# An antibody against the ATP synthase delta/epsilon N-terminal domain

A tryptophan stands on one strand of this site, with valines, glutamates and a lysine nearby. It belongs to our target, the ATP synthase F1 complex delta/epsilon subunit N-terminal domain-containing protein from a Dependentiae bacterium. Every structure and binding outcome here was predicted by computation, and none was measured.

The target sequence: MKLRIIRPDEEEQFSIVWLEVETPVGNFVIHSGHAPTLLTLLPTHDIIFKLKTGEQRSIAIVRGIAEITREGATIIISE

The starting antibody Fv: VH: EVQLQQSGPELVQPGASVKISCKTSGYTNTGYATHWVKQSHGKSLEWIGGIRMNNGLASYKQSFKDKATLTVDKSSSTAYMELNSLTSEDSAVYYCATGIRQYWGQGTLVTVSA VL: DILLTQSPAILSVSPGERVSFSCRASQSIGGMLHWFQQRINGSPRLLIEYATFQASGIPSRFSGSGSGTDFTLTINSVESEDIADYYCQQRHLKPFTFGSGTKLEIK

Here is the predicted structure of the unmutated complex.
Amino acid sequence: MKLRIIRPDEEEQFSIVWLEVETPVGNFVIHSGHAPTLLTLLPTHDIIFKLKTGEQRSIAIVRGIAEITREGATIIISE
Amino acid sequence: EVQLQQSGPELVQPGASVKISCKTSGYTNTGYATHWVKQSHGKSLEWIGGIRMNNGLASYKQSFKDKATLTVDKSSSTAYMELNSLTSEDSAVYYCATGIRQYWGQGTLVTVSA
Amino acid sequence: DILLTQSPAILSVSPGERVSFSCRASQSIGGMLHWFQQRINGSPRLLIEYATFQASGIPSRFSGSGSGTDFTLTINSVESEDIADYYCQQRHLKPFTFGSGTKLEIK
Repeated sequence: MKLRIIRPDEEEQFSIVWLEVETPVGNFVIHSGHAPTLLTLLPTHDIIFKLKTGEQRSIAIVRGIAEITREGATIIISE
Repeated sequence: EVQLQQSGPELVQPGASVKISCKTSGYTNTGYATHWVKQSHGKSLEWIGGIRMNNGLASYKQSFKDKATLTVDKSSSTAYMELNSLTSEDSAVYYCATGIRQYWGQGTLVTVSA
Repeated sequence: DILLTQSPAILSVSPGERVSFSCRASQSIGGMLHWFQQRINGSPRLLIEYATFQASGIPSRFSGSGSGTDFTLTINSVESEDIADYYCQQRHLKPFTFGSGTKLEIK
């Protein structure tokens, strides 16, 4: 699936196997075919994802929202 | 490649404190955490807590809040765990691991002599 | 705290047999379950992440299944190098917890 990470001054795109997010109600894994949803991310917590190349990445966020669609995920970071 | 190197084994007296280090090398991401895990002899693994390397934000299992203190030195990519008021029940192997879960330290044996 | 119950405590099988390890969570954890192998005197080694995804470098004979509360690790043809303790871990809610483990023995 596709992952877009949008910051105020830049955007990154990745092809990923899965994405983990932390939310106030628990941690969730997202992969292809996940039902559409909108998630508020825990402040100052990681997002973690695995690239299709096999490399795992971890990104710290200050504040953000995850928009999940059938095509992928968009992480909007307001910091 | 990511590697986690822990400080060596500790033999300490009851009531003392010990500080274990965990140095991460080869990691280029900005938002990882270091987690600490206890394994007593013949027992399962127990999560102690975790600390974010970029800002020092820590979380603890409730039973360890008064036992363990997690800190970081961001400039050296080193996490620390201090265990206080040691008793024989604190004798265990202590592991550090990345938030990615793929990378674990070699373990640090702590032995509290009677 | 989320309790993970692993069963059985000991599995004793012959080389080449298929073996399955059970992990049951006390409440739903979605897919937030990981499987680790620990050989004697070794550090934990990640086998399966998020219930079903094989970790990098793990032999294809290892697979994981389940979601919600019931999870299974399977070795489809056990090899002598698979002698180890096997643990499940949930990372859905803090405190993160491990199962008590299953020891695999080879006859």

Numbering runs sequentially along each chain, without an antibody numbering scheme. A script chose the substitutions, and each step was compared with the parent, the best design up to that point.

## 1. Light-chain F96Y

We began in CDR-L3, where light-chain Phe96, which only grazed target Asn27, became tyrosine. Predicted affinity increased, and this design became the parent. The added hydroxyl formed a hydrogen bond to Asn27, probably turning a near miss into a useful polar contact.

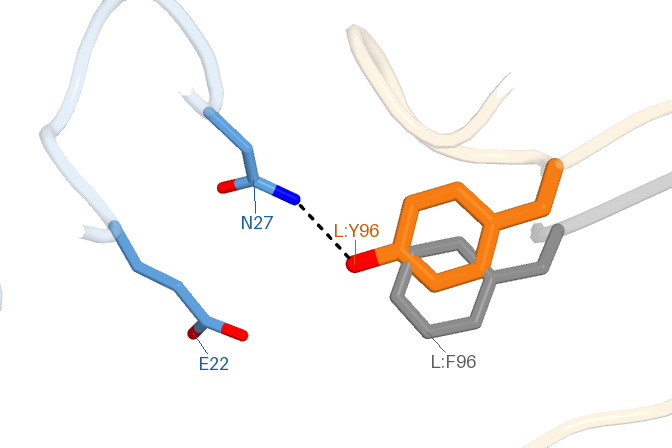
Light-chain F96Y beside target Glu22 and Asn27, with the old side chain gray, the new one orange and target residues blue. Throughout, dashed lines are the polar contacts of just the one model drawn; the discussion ignores those that don't recur across predictions.

## 2. Heavy-chain R52S

Heavy-chain Arg52, in CDR-H2, formed a salt bridge with target Asp46, lay against His45 and hydrogen-bonded to the Thr44 backbone. Replacing it with serine was computed to be unfavorable, so arginine stayed. Serine merely brushed target Ala60, presumably lacking both the reach and the charge for the old partners. Across the interface, light-chain Glu49 also lost its polar bonds to target Trp18 and Lys50.

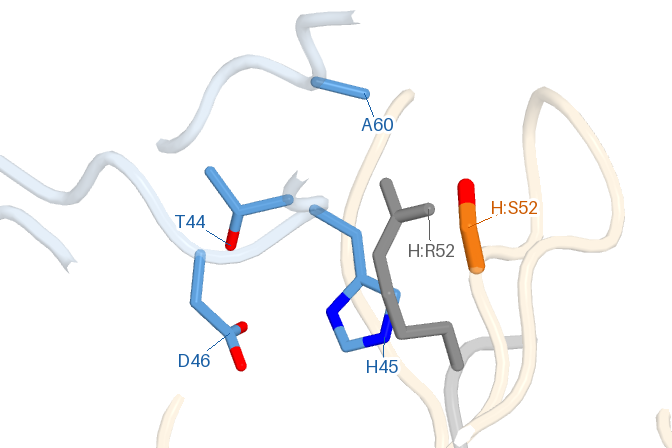
Heavy-chain R52S with target Thr44, His45, Asp46 and Ala60.

## 3. Heavy-chain Q102E/light-chain Y96F

Here CDR-H3 gave up the hydrogen-bonding Gln102, partner of target Gln56, while CDR-L3 gave up Tyr96, partner of target Asn27. Predicted affinity was about the same, and neither substitution was kept. Both hydrogen bonds faded to slight contact. Given step 1, you might have expected a penalty, and the contacts do not explain its absence; the two effects cannot be separated.

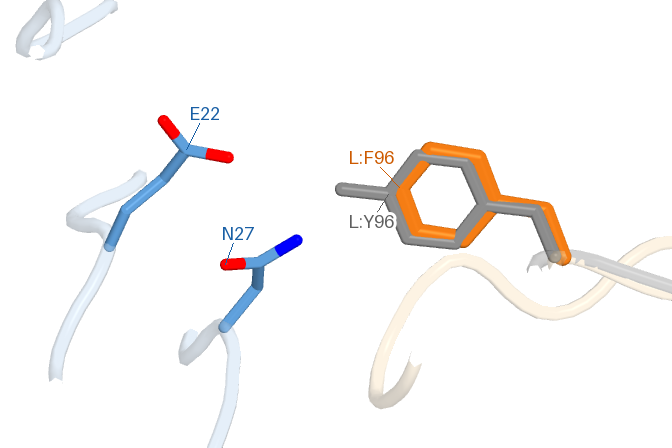
Light-chain Y96F with target Glu22 and Asn27.

## 4. Heavy-chain R101L/light-chain M32V

Heavy-chain Arg101, in CDR-H3, had paired with target Glu20 at the start, but in the parent it only skimmed Gln56. Light-chain Met32, in CDR-L1, lay across target Glu20, Asn27, Phe28 and Val29. The switch to leucine and valine was computed to be favorable, and both were carried forward.

Leucine made no lasting target contact, while valine kept the hydrophobic partners, Phe28 and Val29. Shedding an underused charge may have helped, as may a compact side chain on that greasy patch, but neither substitution was tested alone.

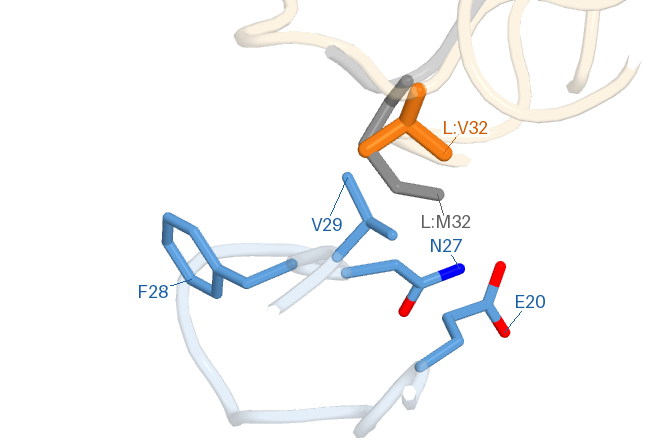
Light-chain M32V with target Glu20, Asn27, Phe28 and Val29.

## 5. Heavy-chain I100D

Next, aspartate replaced heavy-chain Ile100, a CDR-H3 residue nestled against target Trp18, Ile48 and Gln56. Predicted affinity decreased, and the parent stood. The packing was gone, and the new carboxylate sat near target Glu20. Lost hydrophobic contact and repulsion between like charges probably both contributed.

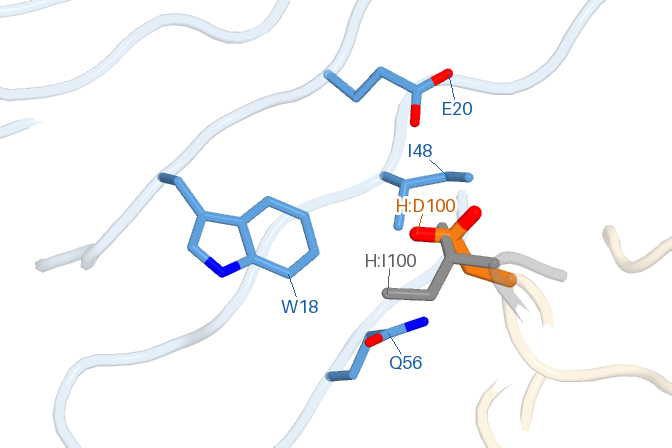
Heavy-chain I100D with target Trp18, Glu20, Ile48 and Gln56.

## 6. Light-chain Y50W

In CDR-L2, light-chain Tyr50 rested on target Trp18, Glu20 and Val29 and hydrogen-bonded to Glu20. Tryptophan here was computed to be unfavorable and was dropped. It touched the same residues without the hydrogen bond, and light-chain Val32 shifted from target Val29 to Asn27. The larger ring may have fitted this space less well.

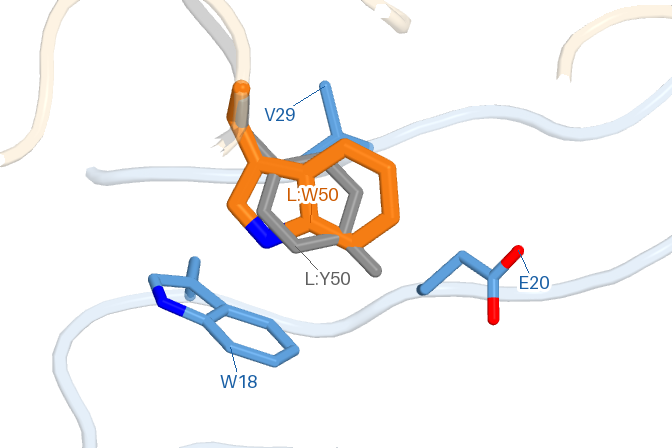
Light-chain Y50W with target Trp18, Glu20 and Val29.

## 7. Light-chain Y50L

The same tyrosine, spanning target Trp18, Glu20 and Val29, was then changed to leucine. Predicted affinity decreased sharply, so tyrosine remained. Leucine reached Trp18 and Val29 but not Glu20, and packing elsewhere loosened at target His45, Val29 and Gly26. Hydrophobicity alone was apparently insufficient, perhaps because a branched side chain cannot cover this surface as a flat ring does.

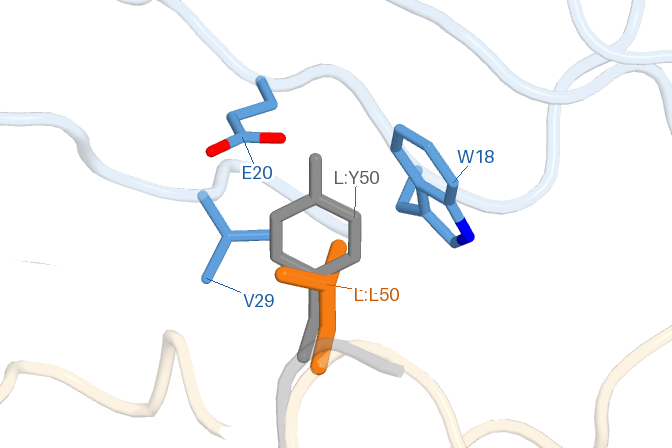
Light-chain Y50L with target Trp18, Glu20 and Val29.

## 8. Heavy-chain A33I

Heavy-chain Ala33, in CDR-H1, had only a glancing contact with target Asp46 before it became isoleucine. That left predicted affinity essentially unchanged, and the parent was retained. Isoleucine found no steady partner on the target, so the extra bulk seems to have added nothing, despite some reshuffling of other contacts.

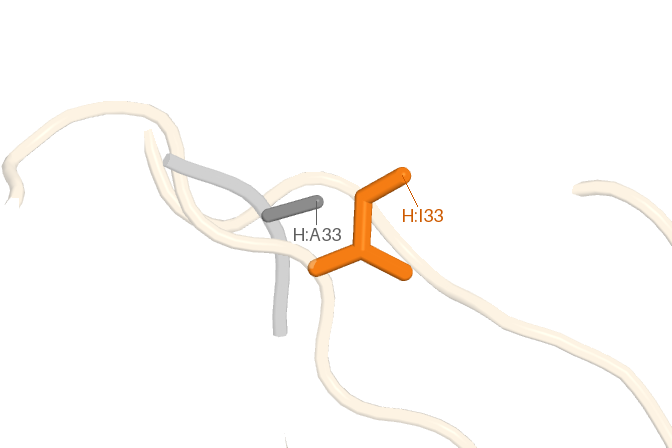
Heavy-chain A33I, with no target residue close enough to be drawn.

## 9. Heavy-chain G31S

In the same loop, serine replaced heavy-chain Gly31, whose backbone hydrogen-bonded to target Ser58. Predicted affinity increased, giving us a new parent. Serine preserved that backbone bond, added a hydrogen bond to target Asp46 and settled against Ala60. A small hydroxyl-bearing side chain evidently could use space that glycine had left empty.

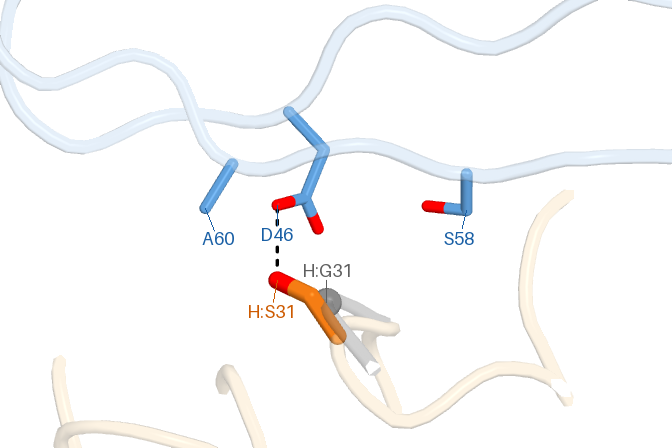
Heavy-chain G31S with target Asp46, Ser58 and Ala60.

## 10. Light-chain L93I

Light-chain Leu93, in CDR-L3, lightly touched target Val25 and Gly26. Exchanging it for isoleucine was computed to be roughly neutral, and leucine stayed. The isomer made the same faint contacts, suggesting that branching matters little at this edge of the interface.

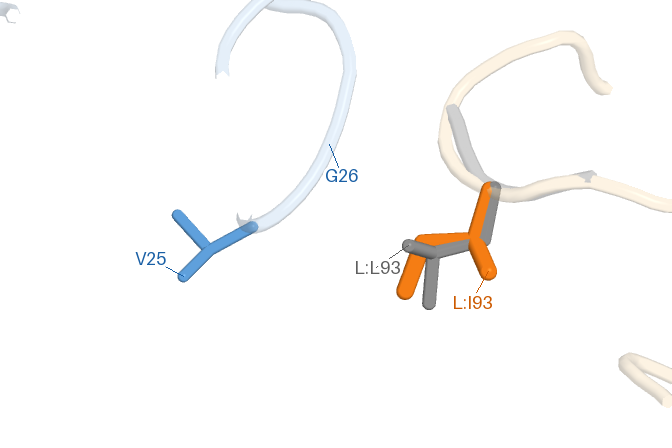
Light-chain L93I with target Val25 and Gly26.

## 11. Heavy-chain N29Q

Back in CDR-H1, heavy-chain Asn29 hydrogen-bonded to the backbone of target Gln56 and Ser58 and leaned on Arg57 and Ser58. With glutamine in its place, predicted affinity hardly moved, and the parent was kept. The longer amide still met Arg57 and bonded to the Ser58 backbone, which may have been enough.

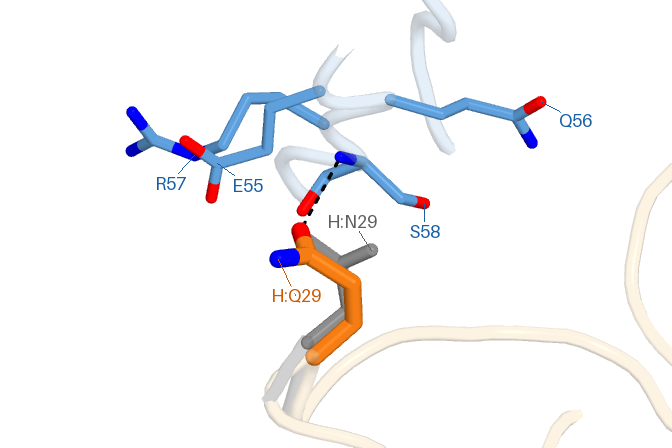
Heavy-chain N29Q with target Glu55, Gln56, Arg57 and Ser58.

## 12. Heavy-chain Y32M/light-chain E49D

Heavy-chain Tyr32, in CDR-H1, just reached target Asp46 and Ser58. Light-chain Glu49, a framework residue, lay against target Trp18, hydrogen-bonded to it and formed a salt bridge with Lys50. Changing them to methionine and aspartate was computed to be strongly unfavorable, and both were discarded.

Methionine remained peripheral, while aspartate lost the polar bonds and scarcely reached Trp18. The shortened acid is the natural suspect. However, heavy-chain Asn29 and Ser31 also lost packing, and this pair cannot tell us which substitution was responsible.

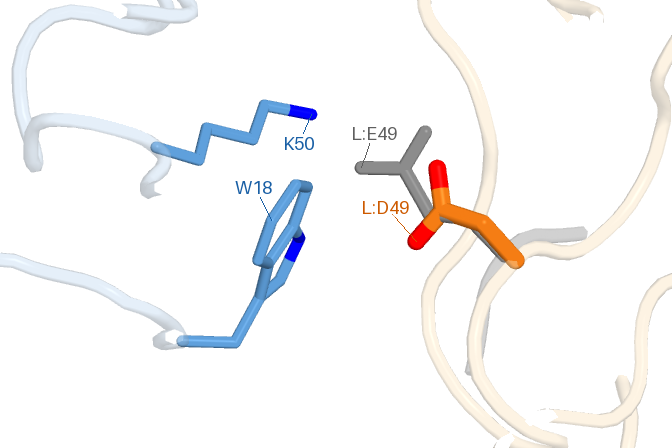
Light-chain E49D with target Trp18 and Lys50.

## 13. Light-chain Y50F

We returned to light-chain Tyr50, with its ring on target Trp18, Glu20 and Val29 and its hydroxyl bonded to Glu20, and substituted phenylalanine. Predicted affinity held about level, and tyrosine was retained. Phenylalanine kept the packing without the hydrogen bond. Taken with tryptophan and leucine, this suggests that the ring's size and shape mattered more than the hydroxyl.

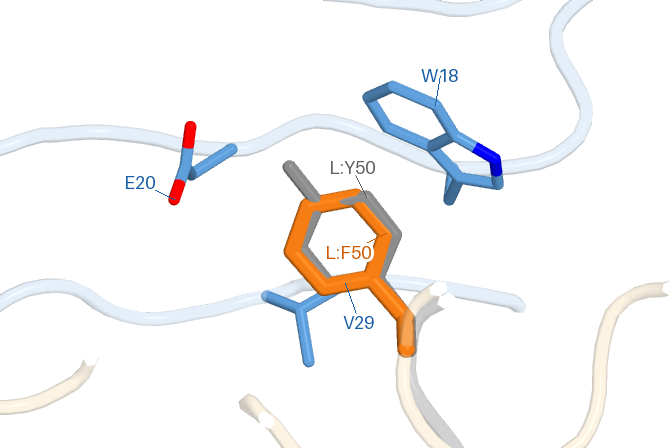
Light-chain Y50F with target Trp18, Glu20 and Val29.

## 14. Light-chain Y96R

Light-chain Tyr96, hydrogen-bonded to target Asn27, was changed to arginine. The result was a decrease in predicted affinity, so the parent stood. Arginine only brushed target Glu22 and Asn27, and heavy-chain Asn29 and Ser31 lost some packing. It appears to have surrendered a hydrogen bond without gaining a salt bridge from the nearby acid.

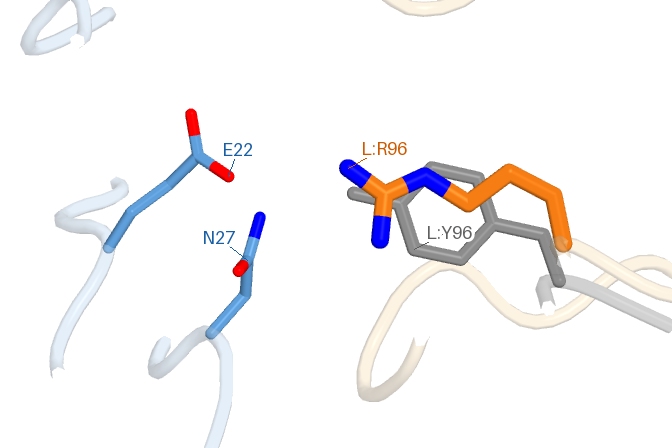
Light-chain Y96R with target Glu22 and Asn27.

## 15. Light-chain R91W

Light-chain Arg91, in CDR-L3, lay along target Glu20 in a salt bridge, while its backbone hydrogen-bonded to Asn27. Tryptophan at this position was computed to be unfavorable and was not adopted. It kept the backbone bond and hydrogen-bonded to Glu20, but a neutral indole was probably a poor replacement for the charge pair.

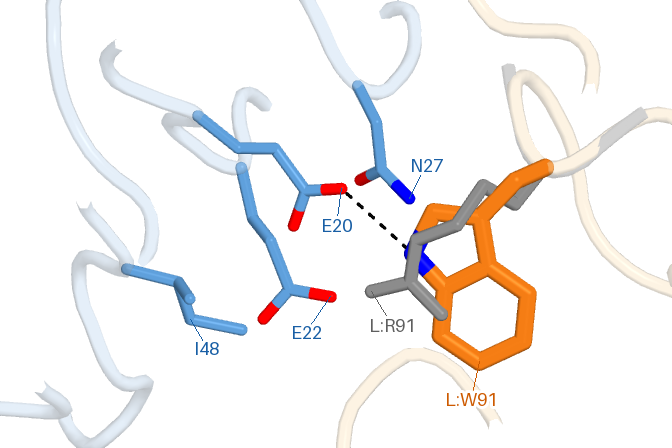
Light-chain R91W with target Glu20, Glu22, Asn27 and Ile48.

## What this target wants from a binder

The best design came from step 9 and carried heavy-chain G31S/R101L and light-chain M32V/F96Y. Its predicted affinity was far higher than that of the start, and its interface was modelled with confidence.

The final sequence: VH: EVQLQQSGPELVQPGASVKISCKTSGYTNTSYATHWVKQSHGKSLEWIGGIRMNNGLASYKQSFKDKATLTVDKSSSTAYMELNSLTSEDSAVYYCATGILQYWGQGTLVTVSA VL: DILLTQSPAILSVSPGERVSFSCRASQSIGGVLHWFQQRINGSPRLLIEYATFQASGIPSRFSGSGSGTDFTLTINSVESEDIADYYCQQRHLKPYTFGSGTKLEIK

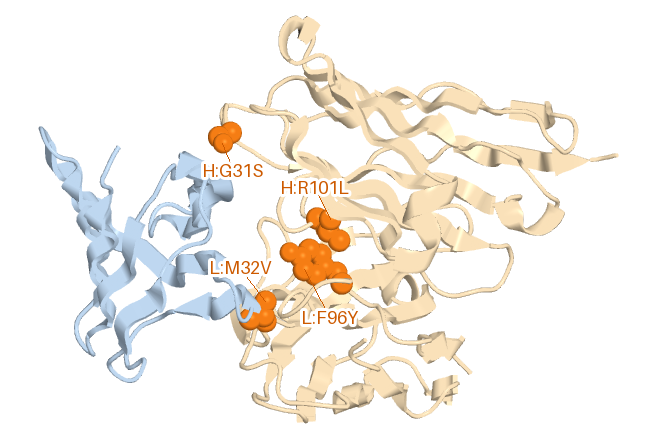
The whole final complex, with the target pale blue, the binder pale orange and side chains that differ from the start as orange spheres.

Around target Trp18, the predictions favored a hydrophobic side chain at heavy-chain 100 and a six-membered aromatic ring, tyrosine or phenylalanine, at light-chain 50. Light-chain Glu49 linked Trp18 and Lys50, though its importance was tested only in a pair. Light-chain Phe53 covered target Val17, Trp18 and His31, but was never varied.

For the target's acids, the predictions favored arginine at light-chain 91 against Glu20, and arginine at heavy-chain 52 with serine at heavy-chain 31 against Asp46. Along target Gly26 to Val29, they favored tyrosine at light-chain 96 and, as part of a pair, valine at light-chain 32, while the untested light-chain His92 held the backbone. Either amide served at heavy-chain 29.

The predictions argued against placing an acid at heavy-chain 100, replacing those salt-bridging arginines with neutral residues, or using leucine or tryptophan at light-chain 50. Arginine at light-chain 96 was also disfavored: a nearby opposite charge seemed to help only when the side chain actually paired with it.